# Supplementary Note: Substitutions in a Nanobody Directed at a BFN Domain-Containing Protein

The target is a BFN domain-containing protein; the binder is a nanobody. Residues are numbered sequentially along each chain shown.

Target sequence: MAVRVKARVRSGGNEIIGYALVNSGYETDSPELLVPSEMAEALGVYPNVKEAVVERYRAVGGSEVRMLRLREAGEVEVLAEGRSSQPVRCDLVVSEGEDELIISDKLASKLGIVIIDPGEGVWCFRDELGKRERR

Starting nanobody, the first template: QVQLQESGGGLVQPGGSLRLSCAASGDVFSIILMGWYRQSPGKQRELVATINSNGNPYHVYSVKGRFTISRENAKNAWYLQMNSLKPEDTGVYYCHAKDRDLRRSWGQGTQVTVSS

The predicted pose of the binder on its target:
């Protein structure tokens, strides 16, 4: 089990809601959200790639995976019992090979997420450290 | 290859409920993402909900709180429970799967009509 948080993701007038994996090993230069292509379609940012940067990656198993970076195209808000985070603007990185939303380390930091026990999926907001734990 | 068959569509009054079912056959162990799309007359097919191999669901905002995707691995099936149906939910609903090779498979579609 890993840390997953309920997230609202917006782009333009579209939004989706679901759980996103908080992956501290997803190290980036800026806040970014990895988005499966199906969810990017629902957000209205895929396959219209007019302002996207195409990036190529090698997946585990040797397959080449194309990713499309959409600079500052998204906004993420963590939804939790009794509160939410501040909305955070981020890049959307669209992947055809992924099946869940994945929050980068920089995005998690700006959302105020603190991982307490990754094996048990335990986390809190930064201002809740030592006071409240969430699953 | 994966073959998909929908069932459960029909005519229902506003506020009513329907449960759509999708049965998968073929190379079902290759599926990494399962979902439902819908297509209204004159519009493009659009995502309604997905559920991944870990059982994590995602819904578009317009159906939040009204529709729930679920899956039953023992039967290689997934479902869309549709409550509080509105006329704008009218359309052809397609089940969808994506496999490890990124191949997308579609069912034939089932009609959902919401009208008084």
């Amino acid at each position: 089990m890993a840390v997953r948080v309920k997230a609202r993701v917006r782009s333009g007038g579209n939004e989706i809601i679901g759980y996103a994996l908080v992956n501290s090993g997803y190290e980036t230069d800026s806040p970014e959200l990895l988005v499966p292509s199906e969810m990017a379609e629902a957000l209205g940012v895929y396959p219209n790639v007019k302002e996207a940067v195409v990036e190529r990656y090698r997946a585990v198993g040797g397959s080449e995976v194309r990713m499309l970076r959409l600079r500052e195209a998204g906004e993420v808000e963590v939804l939790a019992e009794g509160r939410s985070s501040q909305p955070v603007r981020c890049d959307l990185v669209v992947s055809e090979g992924e099946d869940e939303l994945i929050i980068s380390d920089k995005l998690a930091s700006k959302l105020g997420i603190v991982i307490i026990d990754p094996g048990e999926g335990v986390w809190c907001f930064r201002d809740e450290l030592g006071k409240r734990e969430r699953r | 290859q994966v073959q998909l068959q929908e069932s459960g569509g029909g005519l229902v009054q506003p506020g009513g409920s329907l449960r759509l079912s999708c049965a998968a056959s073929g190379d079902v162990f290759s599926i990494i993402l399962m979902g439902w799309y819908r297509q209204s007359p004159g519009k493009q097919r659009e995502l309604v909900a997905t559920i991944n191999s870990n059982g994590n669901p995602y819904h578009v905002y317009s159906v939040k709180g009204r529709f729930t995707i679920s899956r039953e691995n023992a039967k290689n099936a997934w479902y869309l429970q549709m409550n509080s149906l509105k006329p704008e939910d009218t359309g052809v609903y397609y089940c969808h799967a994506k496999d490890r090779d990124l191949r997308r498979s579609w069912g034939q579609g089932t009609q959902v009509t919401v009208s008084s």

All structures and all changes in binding given here are computed predictions, not measurements.

## Trial 1: Asn56Tyr + Lys98Tyr

The binder is altered by Asn56Tyr in CDR2 and Lys98Tyr in CDR3. Its predicted grip on the target is thereby greatly loosened, and the template stays as it was. In the template, Lys98 forms a salt bridge with the target's Glu38 and hydrogen-bonds to the backbone of Glu96, while Asn56 only grazes Arg4 and Glu100. With both tyrosines in place, the model gives no definite placement of the binder. A likely reason is that tyrosine cannot replace the positive charge of Lys98 opposite Glu38.

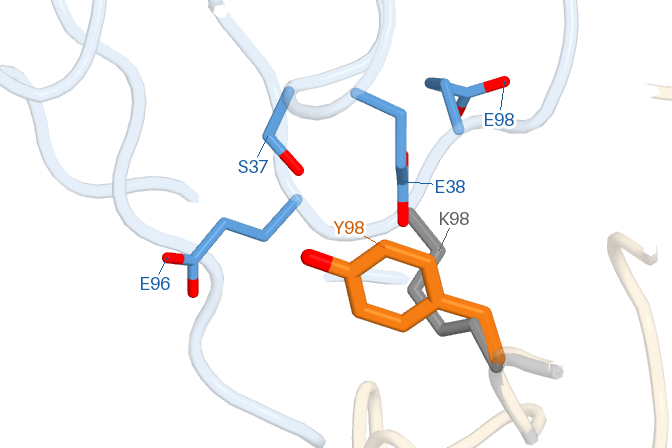
Lys98Tyr laid onto the template's pose, near the target's Ser37, Glu38, Glu96 and Glu98 (old side chain gray, new one orange, target residues blue). Only one of the repeated predictions is pictured each time, with dashes for its possible hydrogen bonds; the discussion ignores those that don't recur across predictions.

## Trial 2: Ile32Trp + Thr50Phe + Asn52Tyr + Asn56Gln

With the template as the baseline, Ile32Trp in CDR1 together with Thr50Phe, Asn52Tyr and Asn56Gln in CDR2 raises predicted affinity for the target. All four are carried forward. Ile32 has only slight contact with the target, whereas Trp32 packs against Gly97, Glu98 and Asp99 and hydrogen-bonds to Asp99. Phe50 reaches Glu38 and Met39; Tyr52 keeps its packing on Asp99 and adds contacts with Glu38. Gln56 has no lasting contact. The binder also shifts on the surface, and Ser53 loses its hydrogen bond to Asp99. The larger aromatic surface probably helps, though no single substitution can be credited.

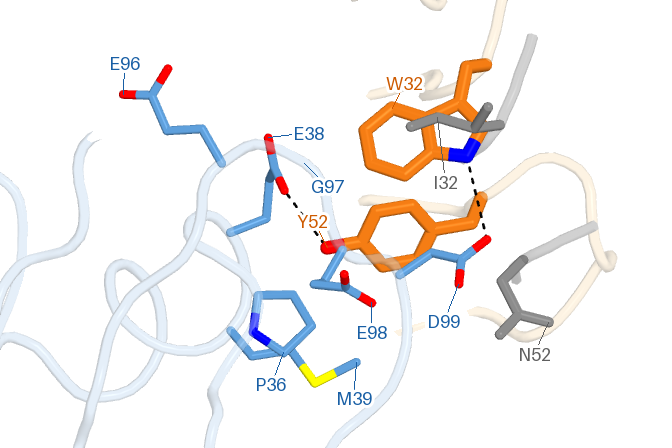
Asn52Tyr and Ile32Trp near the target's Pro36, Glu38, Met39, Glu96, Gly97, Glu98 and Asp99.

## Trial 3: Trp32Val + Tyr52Asn + Lys98Phe + Asp101Ser

The predicted outcome for Trp32Val, Tyr52Asn, Lys98Phe and Asp101Ser, with the template as the point of comparison, is a large loss. None is kept. The template's Trp32 packs along Gly97 to Asp99, Tyr52 contacts Glu38 and Asp99, and Lys98 holds Glu38 through a salt bridge and Ser37 through a hydrogen bond. Asp101, also in CDR3, has no lasting contact. The model finds no reliable placement for the variant. Losing the charge at 98 and the aromatic bulk at 32 may both contribute, but the trial cannot separate them.

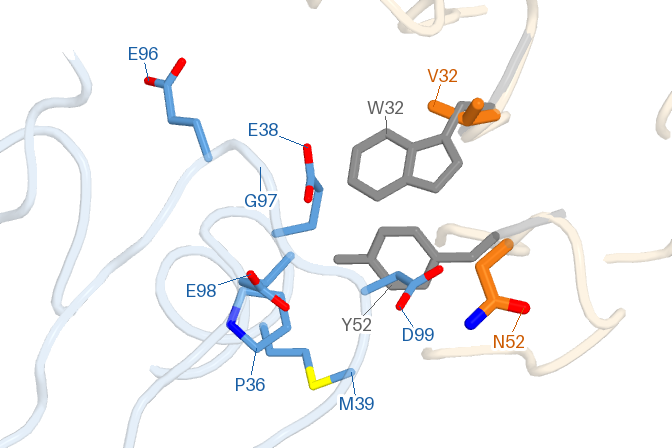
Tyr52Asn and Trp32Val laid onto the template's pose, near the target's Pro36, Glu38, Met39, Glu96, Gly97, Glu98 and Asp99.

## Trial 4: Tyr52Asn + His59Phe

As a variant of the template, the binder with Tyr52Asn and His59Phe, both in CDR2, is predicted to be a stronger binder of the target. Both substitutions are carried forward. Tyr52 gives up its contacts with Glu38, but Asn52 hydrogen-bonds to the backbone of Asp99 and packs on that residue. The binder shifts again: Ser53 regains hydrogen bonding to Asp99, and position 59 regains backbone pairing with the target's Ile17. The gain may reflect this polar network around Asp99. Since the Ile17 pairing is backbone to backbone, it does not show that the phenylalanine ring itself matters.

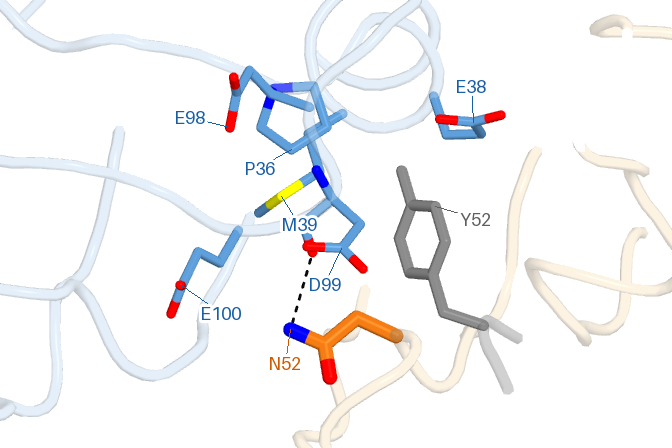
Tyr52Asn near the target's Pro36, Glu38, Met39, Glu98, Asp99 and Glu100.

## Trial 5: Phe50Tyr + Pro57Ala + Tyr58Phe + Phe59Glu

Carrying Phe50Tyr, Pro57Ala, Tyr58Phe and Phe59Glu, all in CDR2, the binder is predicted to be far weaker than the template, which is retained. Tyr58 is the template's broadest contact: it packs on Gly18, Tyr19, Met39, Glu100 and Leu101 and hydrogen-bonds to the backbones of Tyr19 and Leu101. Phe58 keeps only Gly18 and Met39. Tyr50 still packs on Glu38 and Met39, Ala57 loses a slight contact, and Glu59 preserves the pairing with Ile17. The missing hydroxyl at 58 plausibly accounts for part of the loss.

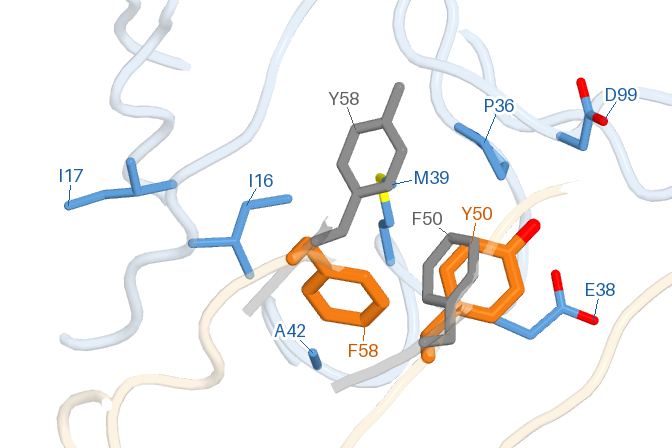
Tyr58Phe and Phe50Tyr near the target's Ile16, Ile17, Pro36, Glu38, Met39, Ala42 and Asp99.

## Trial 6: Pro57Val + Tyr58Ser + Phe59Thr + Leu102Glu

Under Pro57Val, Tyr58Ser and Phe59Thr in CDR2 and Leu102Glu in CDR3, the interface with the target is expected to become much weaker. The template is unchanged. Ser58 retains only the packing on Met39, losing both hydrogen bonds that Tyr58 makes. Val57 still brushes Gly18 and Tyr19, and Thr59 keeps the backbone pairing with Ile17. At 102, leucine packs on the target's Glu96; glutamate stays there but sets like charges close together. The lost aromatic surface and this repulsion are both plausible causes.

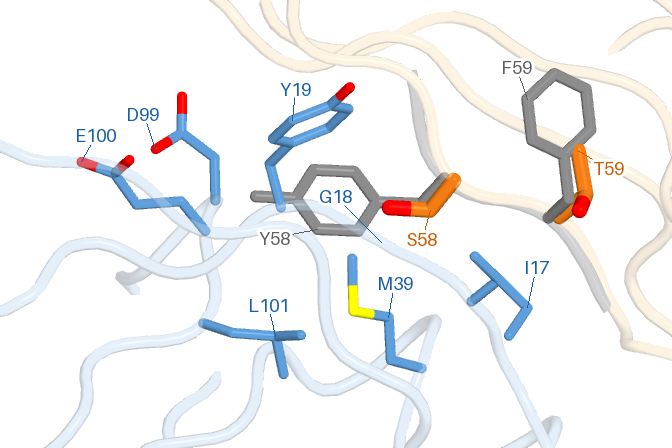
Tyr58Ser and Phe59Thr near the target's Ile17, Gly18, Tyr19, Met39, Asp99, Glu100 and Leu101.

## Trial 7: Gln56Ser + Phe59His

The binder is altered by Gln56Ser and Phe59His, both in CDR2. Its predicted grip on the target is thereby loosened, and neither substitution is kept. Gln56 touches Arg4 and Tyr19 lightly; the shorter Ser56 touches only Tyr19. His59 keeps the same backbone pairing with Ile17 as Phe59. These small differences do not clearly explain the result.

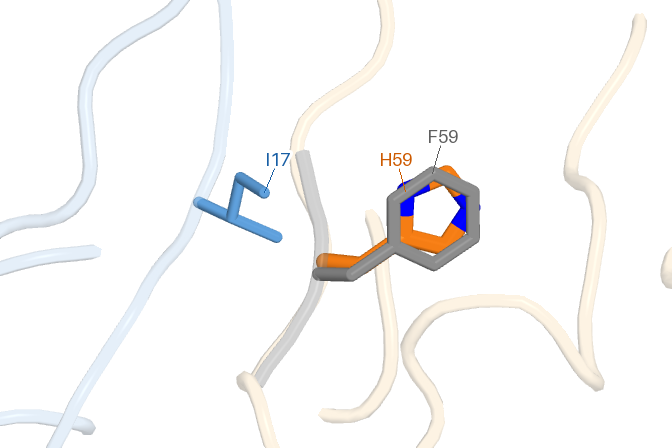
Phe59His near the target's Ile17.

## Trial 8: Leu33Thr + Phe50Thr + Asn54Gly + Gln56Tyr

With the template as the baseline, Leu33Thr in CDR1 and Phe50Thr, Asn54Gly and Gln56Tyr in CDR2 raise predicted affinity for the target. All four are carried forward. Thr33 keeps Leu33's packing on Asp99 and adds a hydrogen bond to Glu38. Tyr56 replaces glutamine's faint contact with packing on Arg4 and Tyr19 and a hydrogen bond to Arg4. Against this, Thr50 keeps Met39 but gives up Pro36 and Glu38, and Gly54 loses a slight contact. The new polar and aromatic contacts probably outweigh those losses, although the contributions are not isolated.

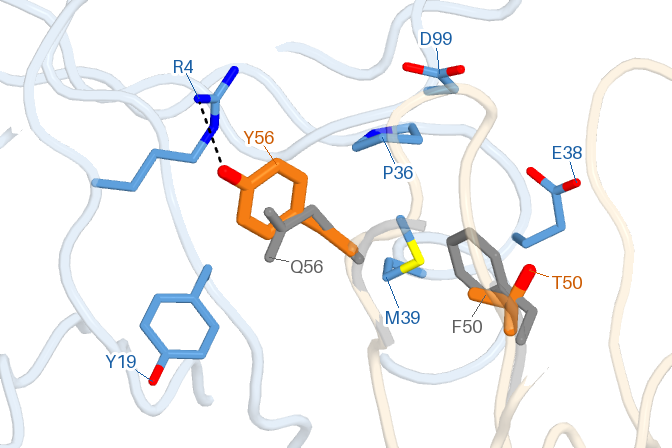
Phe50Thr and Gln56Tyr near the target's Arg4, Tyr19, Pro36, Glu38, Met39 and Asp99.

## Trial 9: Thr33Ser + Tyr58Ile + Phe59Ile + Lys98Arg

The predicted outcome for Thr33Ser, Tyr58Ile, Phe59Ile and Lys98Arg, with the template as the point of comparison, is a large loss. The template stands. Ile58 packs on Ile16, Gly18, Met39 and Leu101 but cannot make tyrosine's side-chain hydrogen bonds. Ser33 barely reaches Glu38 and Asp99. Arg98 preserves the salt bridge with Glu38 but not the hydrogen bond to Ser37, while Ile59 adds packing on Ile17 to the backbone pairing. The loss of polar contacts seems the likeliest reason.

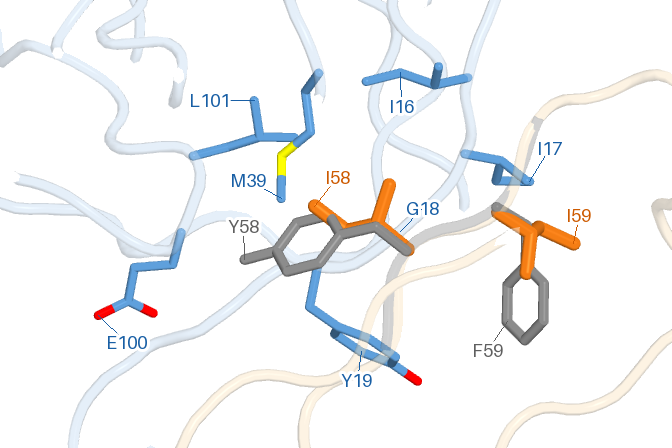
Tyr58Ile and Phe59Ile near the target's Ile16, Ile17, Gly18, Tyr19, Met39, Glu100 and Leu101.

## Trial 10: Phe59Val + Arg100Glu

As a variant of the template, the binder with Phe59Val in CDR2 and Arg100Glu in CDR3 is predicted to be a weaker binder of the target. Neither substitution is adopted. Val59 maintains the pairing with Ile17. Arg100 hydrogen-bonds through its backbone to the target's Ser63, and Glu100 has no lasting contact. Elsewhere, Thr33 loses its hydrogen bond to Glu38 and Tyr58 one of its two. Reversing the charge at 100 may be unfavorable beside so acidic a surface, but the contacts do not establish this.

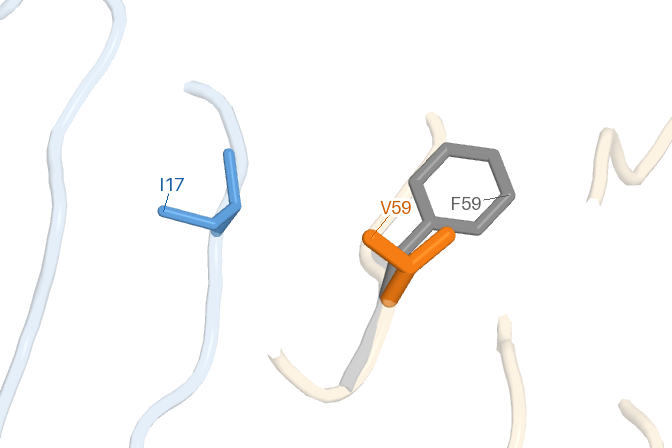
Phe59Val near the target's Ile17.

## Trial 11: Tyr58Leu + Phe59Trp + His96Asn + Leu102Arg

Carrying Tyr58Leu and Phe59Trp in CDR2 and His96Asn and Leu102Arg in CDR3, the binder is predicted to be far weaker than the template, which is kept. Arg102 gains a salt bridge with the target's Glu96 but loses Leu102's packing on Val65. Trp59 adds packing on Ile17, and Asn96 drops a slight contact with Glu38. Leu58 fills some of tyrosine's space without its hydrogen bonds, and those of Thr33 to Glu38, Tyr37 to Glu41 and Lys98 to Ser37 also disappear. The new contacts probably do not repay this polar loss.

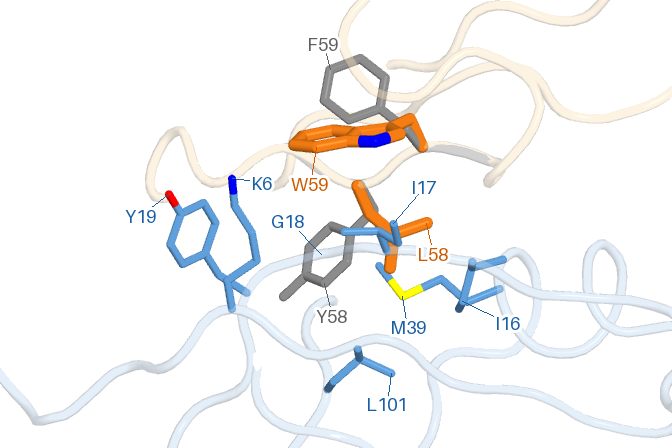
Tyr58Leu and Phe59Trp near the target's Lys6, Ile16, Ile17, Gly18, Tyr19, Met39 and Leu101.

## Trial 12: Trp32Lys + Asn52Tyr + Pro57Met + Arg100Tyr

Under Trp32Lys, Asn52Tyr, Pro57Met and Arg100Tyr, the interface with the target is expected to become much weaker. The template does not change. Lys32 forms a salt bridge with Asp99 but loses tryptophan's packing on Glu98 and Asp99. Tyr52 gains contacts with Pro36, Glu38 and Met39, yet the binder shifts, and Thr33 loses its contacts with Glu38 and Asp99. Met57 and Tyr100 have no lasting contact. Charge at 32 seems a poor exchange for aromatic surface, though the shift blurs the cause.

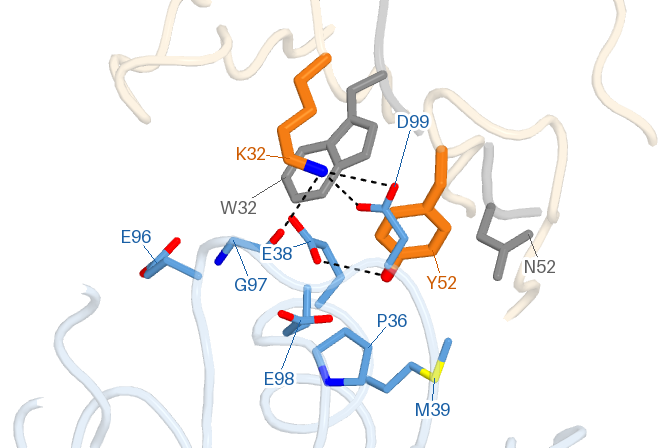
Asn52Tyr and Trp32Lys near the target's Pro36, Glu38, Met39, Glu96, Gly97, Glu98 and Asp99.

## Trial 13: Thr33Leu + Tyr58Arg + Phe59Tyr + Leu102Asp

The binder is altered by Thr33Leu, Tyr58Arg, Phe59Tyr and Leu102Asp. Its predicted grip on the target is thereby greatly loosened, and the template remains in place. The substitutions put at risk Thr33's hydrogen bond to Glu38, Tyr58's broad contact and Leu102's packing on Val65 and Glu96. The model offers no dependable placement, so new contacts cannot be read. Asp102 would bring negative charge toward Glu96, one plausible source of trouble.

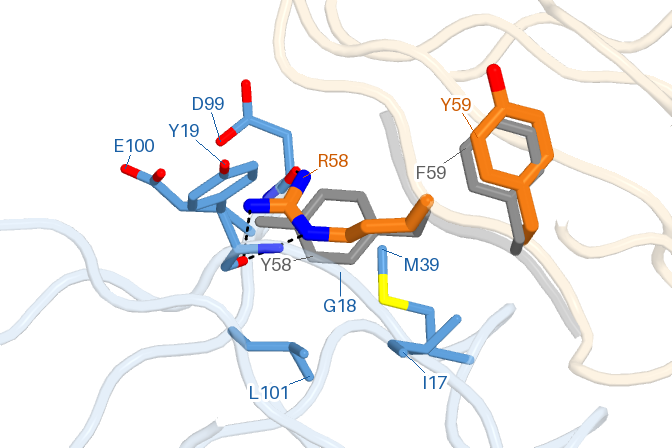
Tyr58Arg and Phe59Tyr near the target's Ile17, Gly18, Tyr19, Met39, Asp99, Glu100 and Leu101.

## Trial 14: Trp32Ile + Thr33Leu + Tyr56Asn + Phe59His

With the template as the baseline, Trp32Ile, Thr33Leu, Tyr56Asn and Phe59His greatly lower predicted affinity for the target. None is carried forward. Ile32 only skims Gly97 and Asp99, and Leu33 packs on Glu38 and Asp99 without threonine's hydrogen bond. Asn56 hydrogen-bonds to Glu100 and the backbone of Tyr19 but abandons Arg4. His59 keeps the Ile17 pairing, while Ser53 loses its hydrogen bonds to Asp99. Reduced aromatic contact at 32 and 56 is a reasonable explanation.

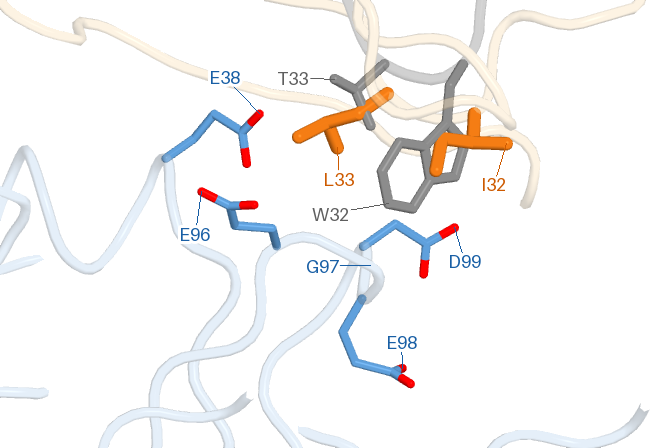
Trp32Ile and Thr33Leu near the target's Glu38, Glu96, Gly97, Glu98 and Asp99.

## Trial 15: Tyr56Arg + Phe59His

The predicted outcome for Tyr56Arg and Phe59His, with the template as the point of comparison, is a large loss. The template is again retained. Arg56 still packs on the target's Arg4 but places like charges together, and it loses Tyr19. His59 pairs with Ile17 as before. Thr33 also loses its hydrogen bond to Glu38. Repulsion between the two arginines is the simplest explanation, though Phe59His is not tested alone.

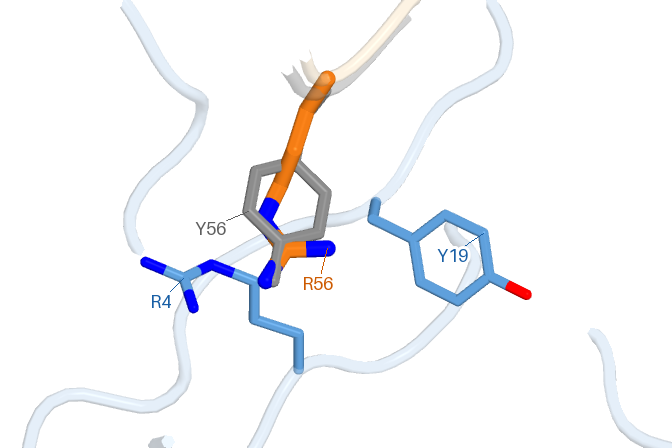
Tyr56Arg near the target's Arg4 and Tyr19.

## Overall best design

The best design is the template set in Trial 8. Relative to the starting nanobody it carries Ile32Trp, Leu33Thr, Asn54Gly, Asn56Tyr and His59Phe, and it is predicted to bind far more strongly.

Final sequence: QVQLQESGGGLVQPGGSLRLSCAASGDVFSIWTMGWYRQSPGKQRELVATINSGGYPYFVYSVKGRFTISRENAKNAWYLQMNSLKPEDTGVYYCHAKDRDLRRSWGQGTQVTVSS

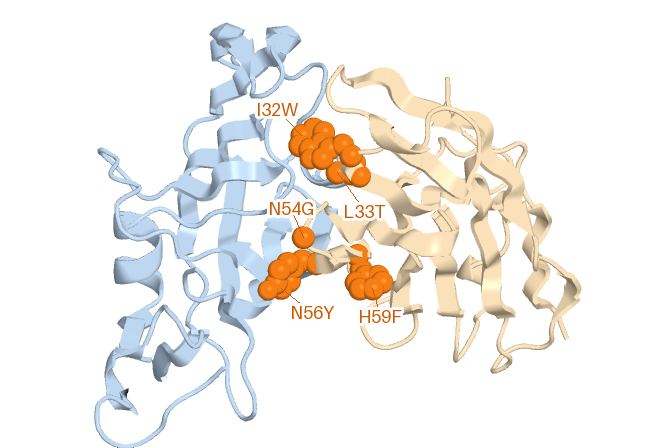
The whole final complex, with the target pale blue, the binder pale orange and the side chains that differ from the start shown as orange spheres.

## What this target wants from a binder

The predictions favor a broad aromatic and polar contact in CDR2. Position 58 calls for tyrosine, which packs across Gly18, Tyr19, Met39, Glu100 and Leu101 and hydrogen-bonds to the target's backbone. Phenylalanine, serine, isoleucine, leucine and arginine there all appear in much weaker variants, always alongside other substitutions. Position 56 favors tyrosine against Arg4 and Tyr19; arginine is best avoided beside Arg4.

Around the acidic stretch from Glu96 to Asp99, tryptophan at 32 is favored over valine, lysine or isoleucine. Threonine at 33 suits Glu38 and Asp99. Asparagine at 52 serves Asp99 well, but tyrosine there occurs in both a stronger and a weaker variant, so its effect depends on context.

In CDR3, position 98 needs a positive charge facing Glu38. Lysine is preferred; arginine keeps the salt bridge but is tested only in a weaker combination. Leucine at 102 suits Val65 and Glu96, and acidic residues there risk repulsion.

Position 59 pairs with Ile17 through its backbone, so many side chains preserve that contact. Phenylalanine is in the best design, but its own contribution remains unresolved. Overall, the predictions favor keeping Tyr58 and Lys98, building aromatic contact at 32 and 56, and keeping negative charge away from Glu96 and positive charge away from Arg4.